The target is a putative acyl-CoA thioester hydrolase from Nitrososphaerota.

Target sequence: MMSILTNEFQPPQDKPKKTVQESEAETTIVMLPSDANPLGNVFGGMILKYVDLLAGLVAKRHAGHANIVTASIDSMTFLKPVYIGNALILKARINYVRRSSMEAEVKIVAEDLNSSLKVHTGTAYVTLVALDEKGKPTEVPQLRLRDEDEKRRFLEGQTRMETRLKNRKR

Starting binder sequence: MSEAQREAVAEGRRQVDEAVARARARLAAGDEGPIPIDISVGLEDWSGPNLISDMLGEVGERTEHIQVVLFIELFPADEDAI

Computed backbone of the complex, before any changes:
Amino acid sequence: MMSILTNEFQPPQDKPKKTVQESEAETTIVMLPSDANPLGNVFGGMILKYVDLLAGLVAKRHAGHANIVTASIDSMTFLKPVYIGNALILKARINYVRRSSMEAEVKIVAEDLNSSLKVHTGTAYVTLVALDEKGKPTEVPQLRLRDEDEKRRFLEGQTRMETRLKNRKR
Amino acid sequence: MSEAQREAVAEGRRQVDEAVARARARLAAGDEGPIPIDISVGLEDWSGPNLISDMLGEVGERTEHIQVVLFIELFPADEDAI
């Protein structure tokens, strides 16, 4: 093992790093009648579509020149309905990075535009994989962690990935 | 669409059907939720359509009135690739 305590010196090899802030994104979407069932409840599938799109955007910003595919969505809770005329606020960021895979966190907030009341309706953890032009997984930049919150989210993302791999039945 | 992708779609639909049925049975038995839905399908060819998006739509529509905690994954045979 090469270590700092040996007399074998190798210069540091810095891989590209990006901060969480360089890729993060927020979008606000007004919920239209076409997004909802006849009772005015927005389809969960429509919300999930926006979640996937925004997760892909932040992963693309992080990965740069690569094709992005979604590999999993983990731990999404629909605690309360979203209604026609609500503003759906989505906030996305990268939590955790491996060689070619990234975990994006998407926070989901519904705003009632008449009362200005905002409700956190769920959080999704989306795993995305960067692919080269041949469809093979390709390396992405490392994540530069700035503070304890970013370190905590990184460790939590690592744990989610490890648990997923341990529990896989096939 | 490739044969592997068709097989993954068919397996995903089977798992969605089973998970929704299980969620509805738990709701009927008084489970107030959130009810877990867990779908995991193998796919070695990542270059095709985004199959996760299709499964998300179907689950969302079929669990509209159920509080759920959702996990859906596609996994490659070669874990070292990611």

All structures and effects on binding described here come from computation rather than experiment.

## Mutant 1: F71->Y

The change F71->Y, in strand 2 of the binder, is predicted to leave binding about the same. Both rings lie against target D74 and R164, and the added hydroxyl finds no new partner. The starting design remains the running best.

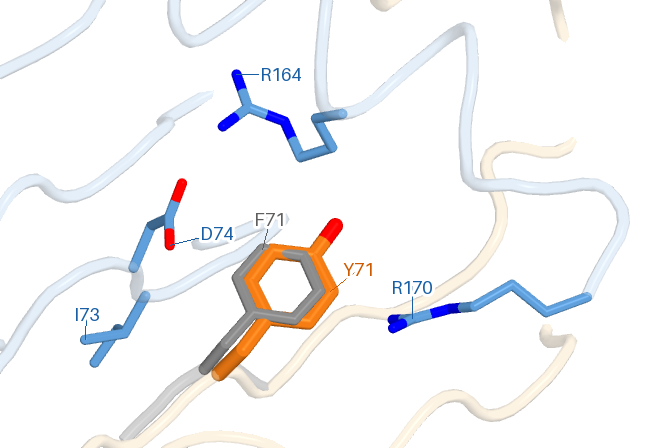
Binder F71->Y, with the old side chain in gray, the new one in orange, and target I73, D74, R164 and R170 in blue. In every panel, a dashed line is a polar contact in that particular model; some don't hold up in repeat predictions, and the text doesn't count them.

## Mutant 2: I52->V

In binder helix 2, I52->V is predicted to strengthen binding. Isoleucine touches target T70 and I73, whereas valine, one carbon smaller, sits against T70, A71 and S72. Binder S53 gains a hydrogen bond to target D52, although binder A81 and I82 lose backbone hydrogen bonds to target S100 and S101. The smaller side chain may let the helix settle more snugly against the target strand. This mutant becomes the running best.

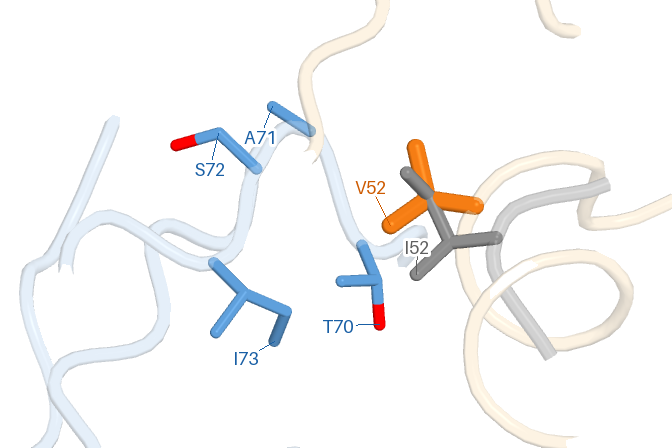
Binder I52->V beside target T70, A71, S72 and I73.

## Mutant 3: I66->P

The binder loop change I66->P is predicted to weaken binding greatly. I66 has no consistent contact with the target, yet the mutant cannot be placed reliably in the complex, so no lost contact explains the result. Proline restricts the backbone and may distort the loop leading into strand 2. I66 is retained.

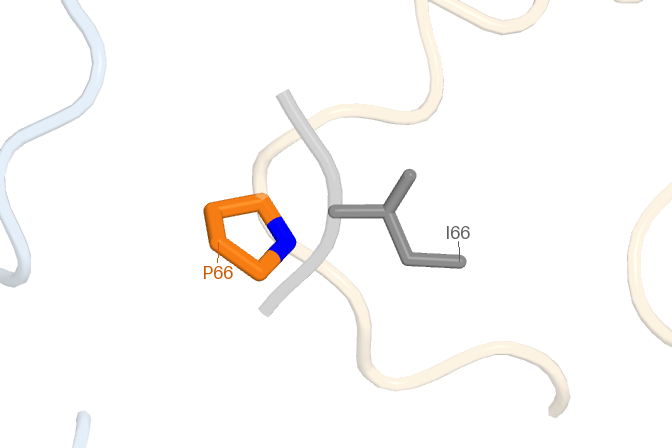
Binder I66->P, with no target residue near enough to be drawn.

## Mutant 4: L70->V

Made in the design carrying V52, the binder strand 2 change L70->V is predicted to weaken binding sharply. Leucine only grazes target L48, I73, D74 and S75, and with valine the binding arrangement becomes uncertain. Such light contacts do not readily explain so large a loss. The running best is unchanged.

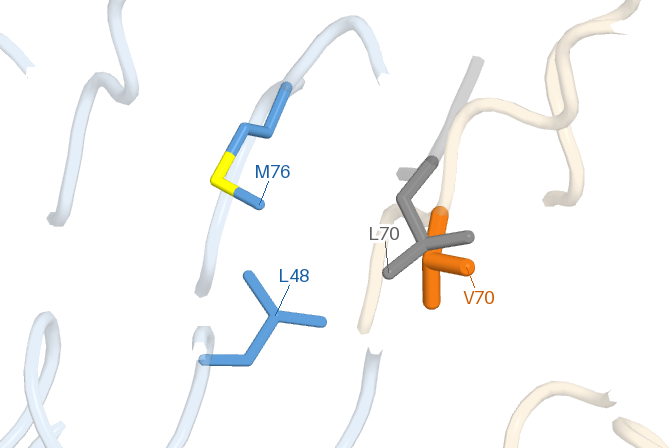
Binder L70->V near target L48 and M76.

## Mutant 5: L74->A

Further along binder strand 2, L74->A is predicted to strengthen binding greatly. Either residue makes a backbone hydrogen bond with the backbone of target A71, so the strand pairing is preserved. The gains appear elsewhere: binder W46 now meets target L131 and P137, and binder N50 meets target V69.

A reasonable inference is that removing the bulk of leucine lets the loop bearing W46 and N50 approach the target. A residue that binds through its backbone may serve best with a small side chain. A74 joins V52 in the running best.

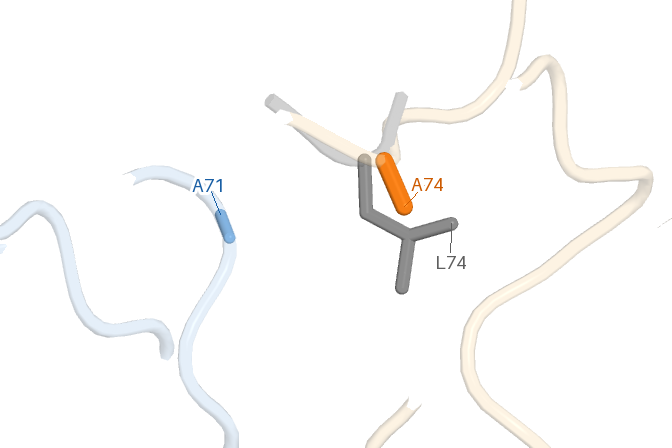
Binder L74->A next to target A71.

## Mutant 6: F71->E

Placing a charge in binder strand 2 with F71->E is predicted to weaken binding severely. Phenylalanine rests against target D74 and R164, while the glutamate mutant has no dependable bound structure. Loss of the broad ring surface and repulsion from D74 could both contribute, evidently outweighing any attraction to R164. The change is discarded.

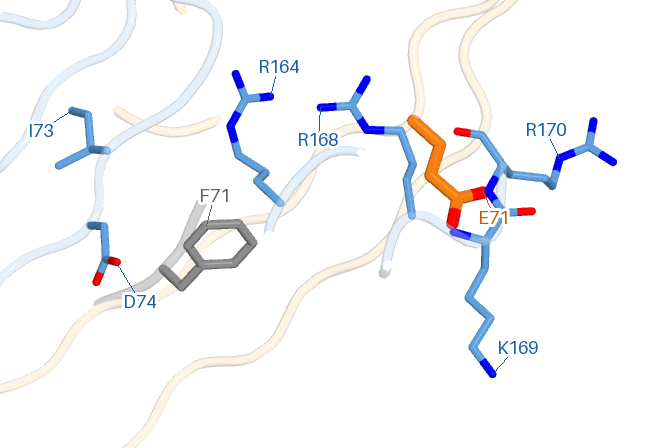
Binder F71->E overlaid on the earlier design's pose, among target residues including D74, R164 and R168.

## Mutant 7: L70->Y

A large weakening of binding is predicted for L70->Y in binder strand 2. Like leucine in the running best, tyrosine touches target L48 and pairs with the backbone of target S75. Elsewhere, binder F75, P76 and E79 gain contacts with target S72, R168 and L165, respectively, while binder I82 stops resting on target S101.

These contacts do not explain the loss, although the ring may be too bulky for the site. Additional contacts need not mean a better interface, and L70 stays.

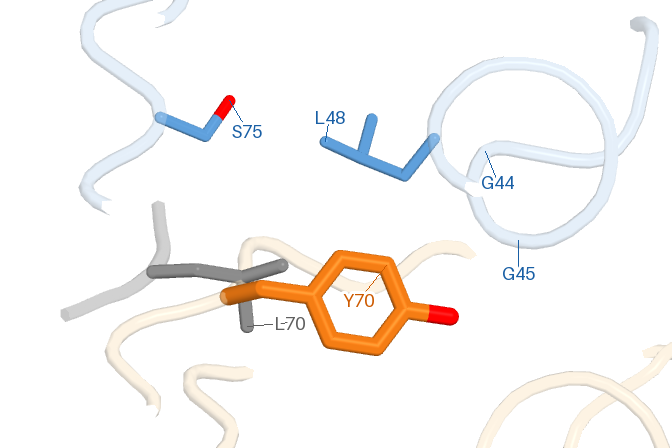
Binder L70->Y with target G44, G45, L48 and S75.

## Mutant 8: L70->V

The binder change L70->V, now made in the design carrying both V52 and A74, is predicted to strengthen binding. Valine keeps the contact with target L48 but loses the backbone hydrogen bond to target S75, and binder F71 loses its contact with target R164. Nothing in these contacts accounts for the gain.

Valine generally favors strands, but that alone cannot be the reason, because the same change fares so poorly in mutant 4. The two backgrounds differ only by L74->A, which suggests that these positions on the same strand influence each other. The running best now carries V52, V70 and A74.

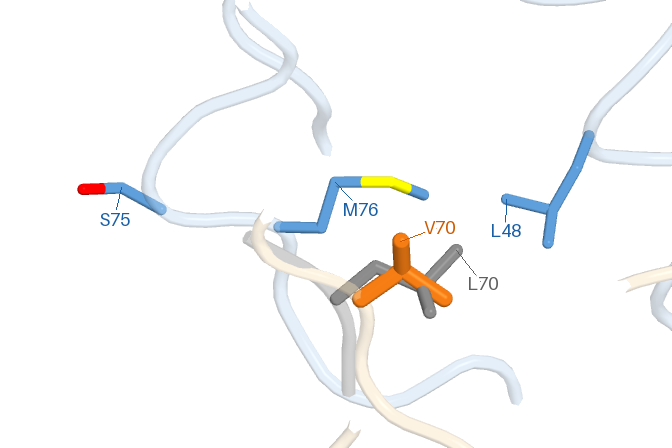
Binder L70->V with target L48, S75 and M76.

## Mutant 9: E61->P

In binder helix 2, E61->P is predicted to weaken binding greatly. Glutamate forms a salt bridge with target K49, and the proline mutant has no well-defined position on the target. Proline both removes the charge and tends to disrupt helices, and this mutant cannot separate the two effects. E61 is kept.

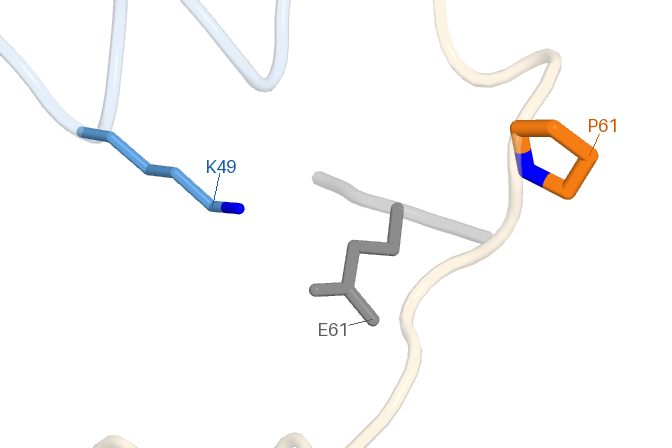
Binder E61->P superimposed on the earlier design's pose, beside target K49.

## Mutant 10: V52->Y

Binding is predicted to weaken steeply with V52->Y in binder helix 2. Valine fits against target T70, A71 and S72, whereas tyrosine yields no trustworthy complex. Valine outperforms isoleucine here and far outperforms tyrosine, a pattern consistent with a tight space between the binder helix and the target strand. V52 remains.

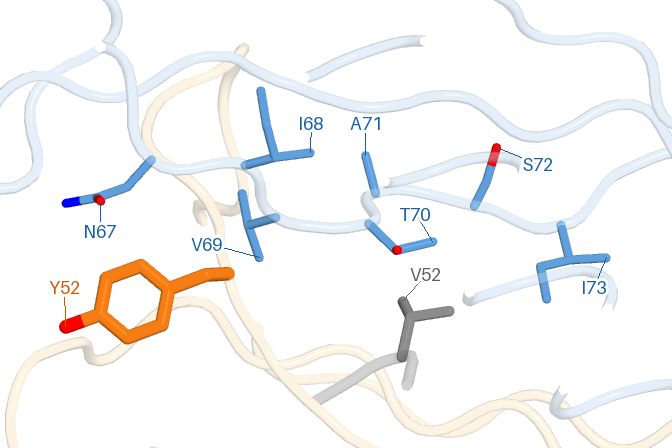
Binder V52->Y laid onto the earlier design's pose, along target N67 through I73.

## Mutant 11: W46->V

The binder loop change W46->V is predicted to weaken binding by a wide margin. Tryptophan spans a hydrophobic patch formed by target V69, A71, V129, L131 and P137, of which valine reaches only P137. Binder S47, V70 and F75 gain contacts with target G135, S75 and S72, respectively, but these apparently cannot make up for uncovering the patch. The running best keeps W46.

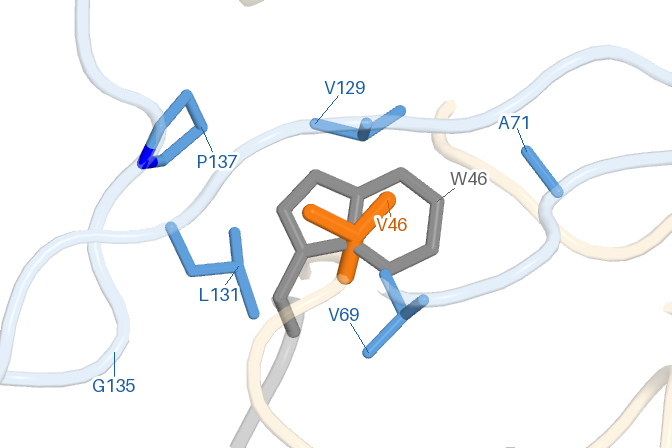
Binder W46->V among target V69, A71, V129, L131, G135 and P137.

## Mutant 12: F71->M

Predicted binding is essentially unchanged by F71->M in binder strand 2. Methionine lies against target D74 just as phenylalanine does. Binder V70 gains a backbone hydrogen bond to target S75, while binder I82 loses one to target R98. Taken with the tyrosine and glutamate mutants, this suggests that a large, uncharged side chain suffices and a ring is optional. F71 stays in place.

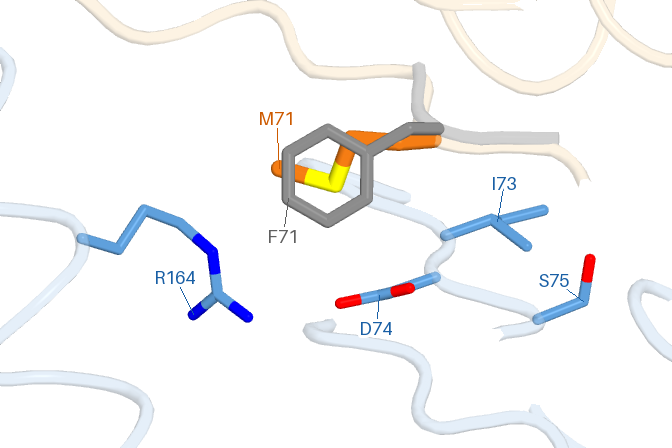
Binder F71->M near target I73, D74, S75 and R164.

## Mutant 13: E64->L

In the binder loop after helix 2, E64->L is predicted to weaken binding drastically. Glutamate leans on target F43, and with leucine the binder's placement becomes unreliable. Leucine would ordinarily suit an aromatic neighbor, so that contact offers no explanation. The loop may instead need a polar residue to hold its shape or face solvent. The change is not carried forward.

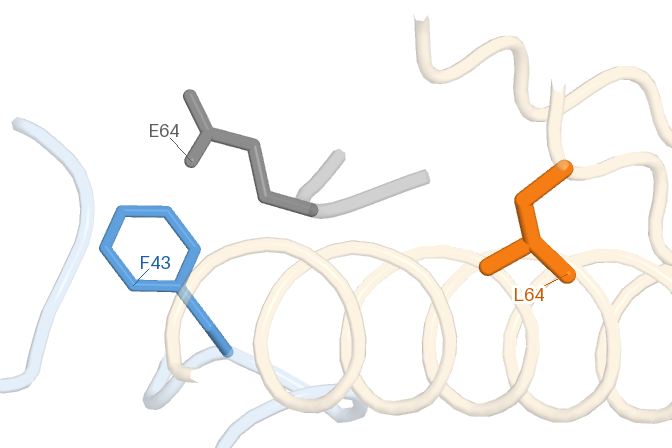
Binder E64->L overlaid on the earlier design's pose, next to target F43.

## Mutant 14: A77->L

The change A77->L, in the binder loop after strand 2, is predicted to have little effect on binding. Alanine only brushes target R168. Leucine makes fuller contact with it, and the backbone of binder V41 gains a hydrogen bond to the same arginine. Contacts with a flexible loop side chain may be worth little, and the running best keeps A77.

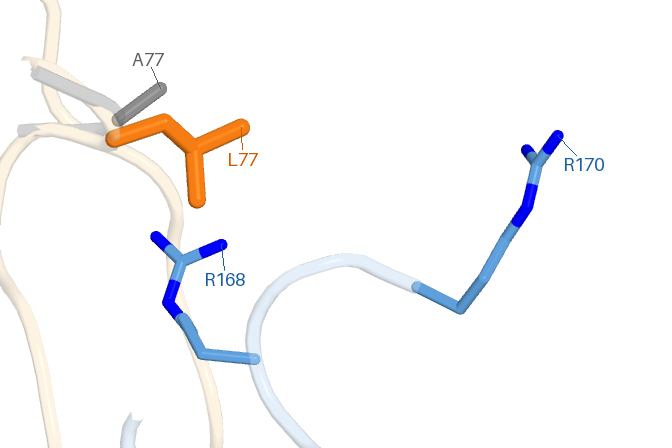
Binder A77->L beside target R168 and R170.

## Mutant 15: E64->N

With E64->N in the binder loop, predicted binding holds about level. Asparagine preserves the contact with target F43, although binder H65 loses its own contact with that ring. Since asparagine is tolerated and leucine is not, polarity seems to matter more here than negative charge. With no gain, E64 is retained.

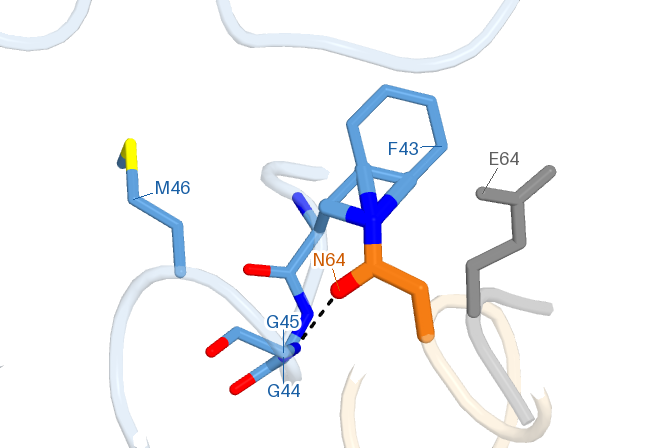
Binder E64->N with target F43, G44, G45 and M46.

## Mutant 16: N50->H

Just before binder helix 2, the loop change N50->H is predicted to weaken binding greatly. Asparagine touches target V69 and forms a hydrogen bond to the backbone of target T70, while histidine leaves the bound arrangement unresolved. Histidine can also form hydrogen bonds, but its larger ring probably cannot match the geometry so close to the target backbone. N50 stays.

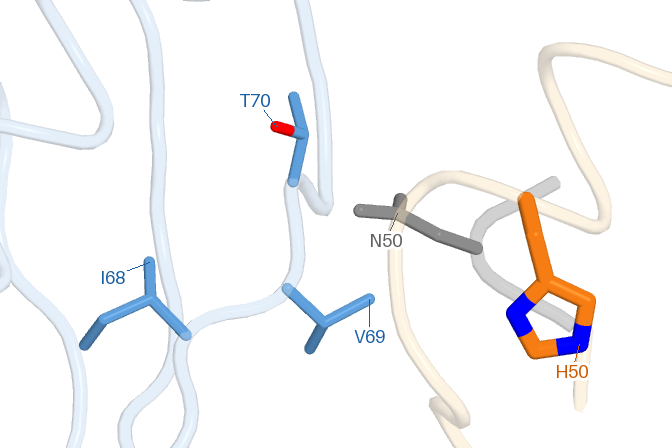
Binder N50->H superimposed on the earlier design's pose, beside target I68, V69 and T70.

## Mutant 17: I82->E

At the binder's C-terminus, I82->E is predicted to weaken binding severely. Isoleucine rests against target M161 while its backbone forms hydrogen bonds to target R98 and S101. The mutant cannot be positioned with confidence. Glutamate would bring a charge to a nonpolar contact, which may dislodge the end of the chain. I82 is kept.

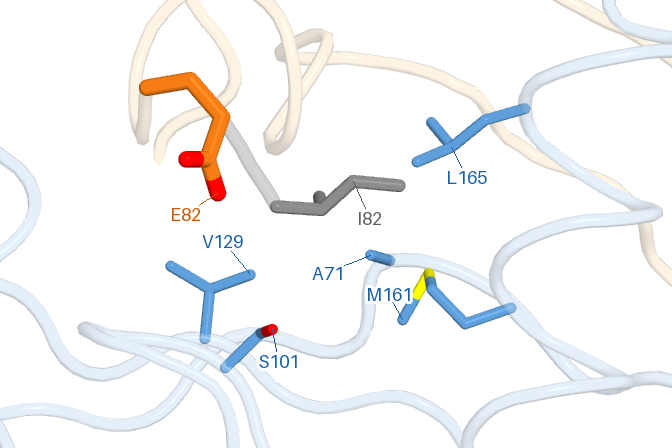
Binder I82->E laid onto the earlier design's pose, among target A71, S101, V129, M161 and L165.

## Mutant 18: S53->D

Much weaker binding is predicted for S53->D in binder helix 2. Serine forms hydrogen bonds with target D52 and T70, and the aspartate mutant gives no reliable complex. A hydroxyl can donate a hydrogen bond to target D52, whereas a carboxylate cannot and is likely to be repelled. The running best retains S53.

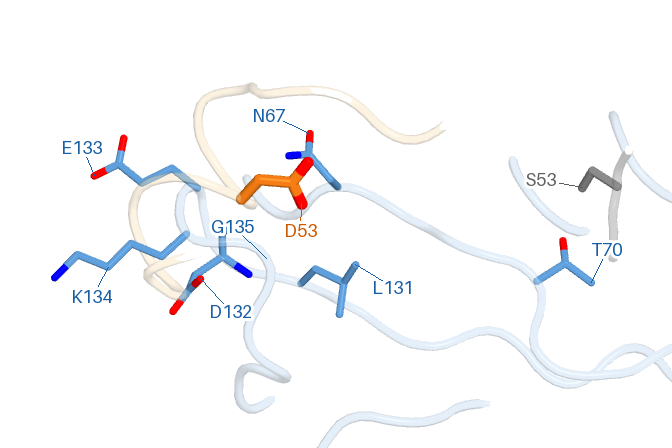
Binder S53->D overlaid on the earlier design's pose, near target N67, T70 and L131 through G135.

## What the target favors

The best design overall is mutant 8, which carries I52->V + L70->V + L74->A. It is predicted to bind far more strongly than the starting design, and its interface is modelled with confidence.

Final binder sequence: MSEAQREAVAEGRRQVDEAVARARARLAAGDEGPIPIDISVGLEDWSGPNLVSDMLGEVGERTEHIQVVVFIEAFPADEDAI

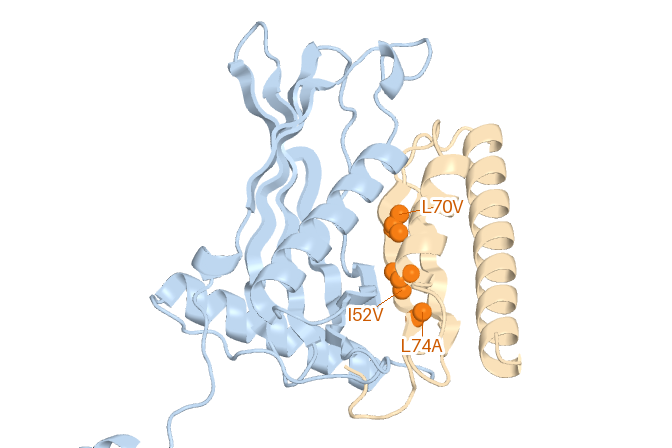
The final complex, with the target in pale blue, the binder in pale orange, and the side chains changed by I52->V + L70->V + L74->A as orange spheres.

The predictions favor a binder strand that pairs, through the backbones of I72 and A74, with target I73 and A71. Along this binder strand, alanine is preferred to leucine at 74, and position 71 accepts a large, uncharged side chain such as F, Y or M beside target D74. Valine is favored at binder position 70, against target L48, but only in the background containing A74.

Around the strand, the favored binder covers the hydrophobic patch at target V69, V129 and L131 with the broad ring of W46, sets a compact V52 against target T70 through S72, and offers a nonpolar I82 to target M161. Small polar side chains at binder N50 and S53 supply hydrogen bonds to target T70, with S53 also engaging target D52. Binder E61 pairs with target K49, and a polar E or N suits binder position 64 beside target F43.

In the binder, the predictions argue against larger rings at 50, 52 and 70, negative charge at 53, 71 and 82, proline at 61 and 66, leucine at 64, and a small side chain in place of W46.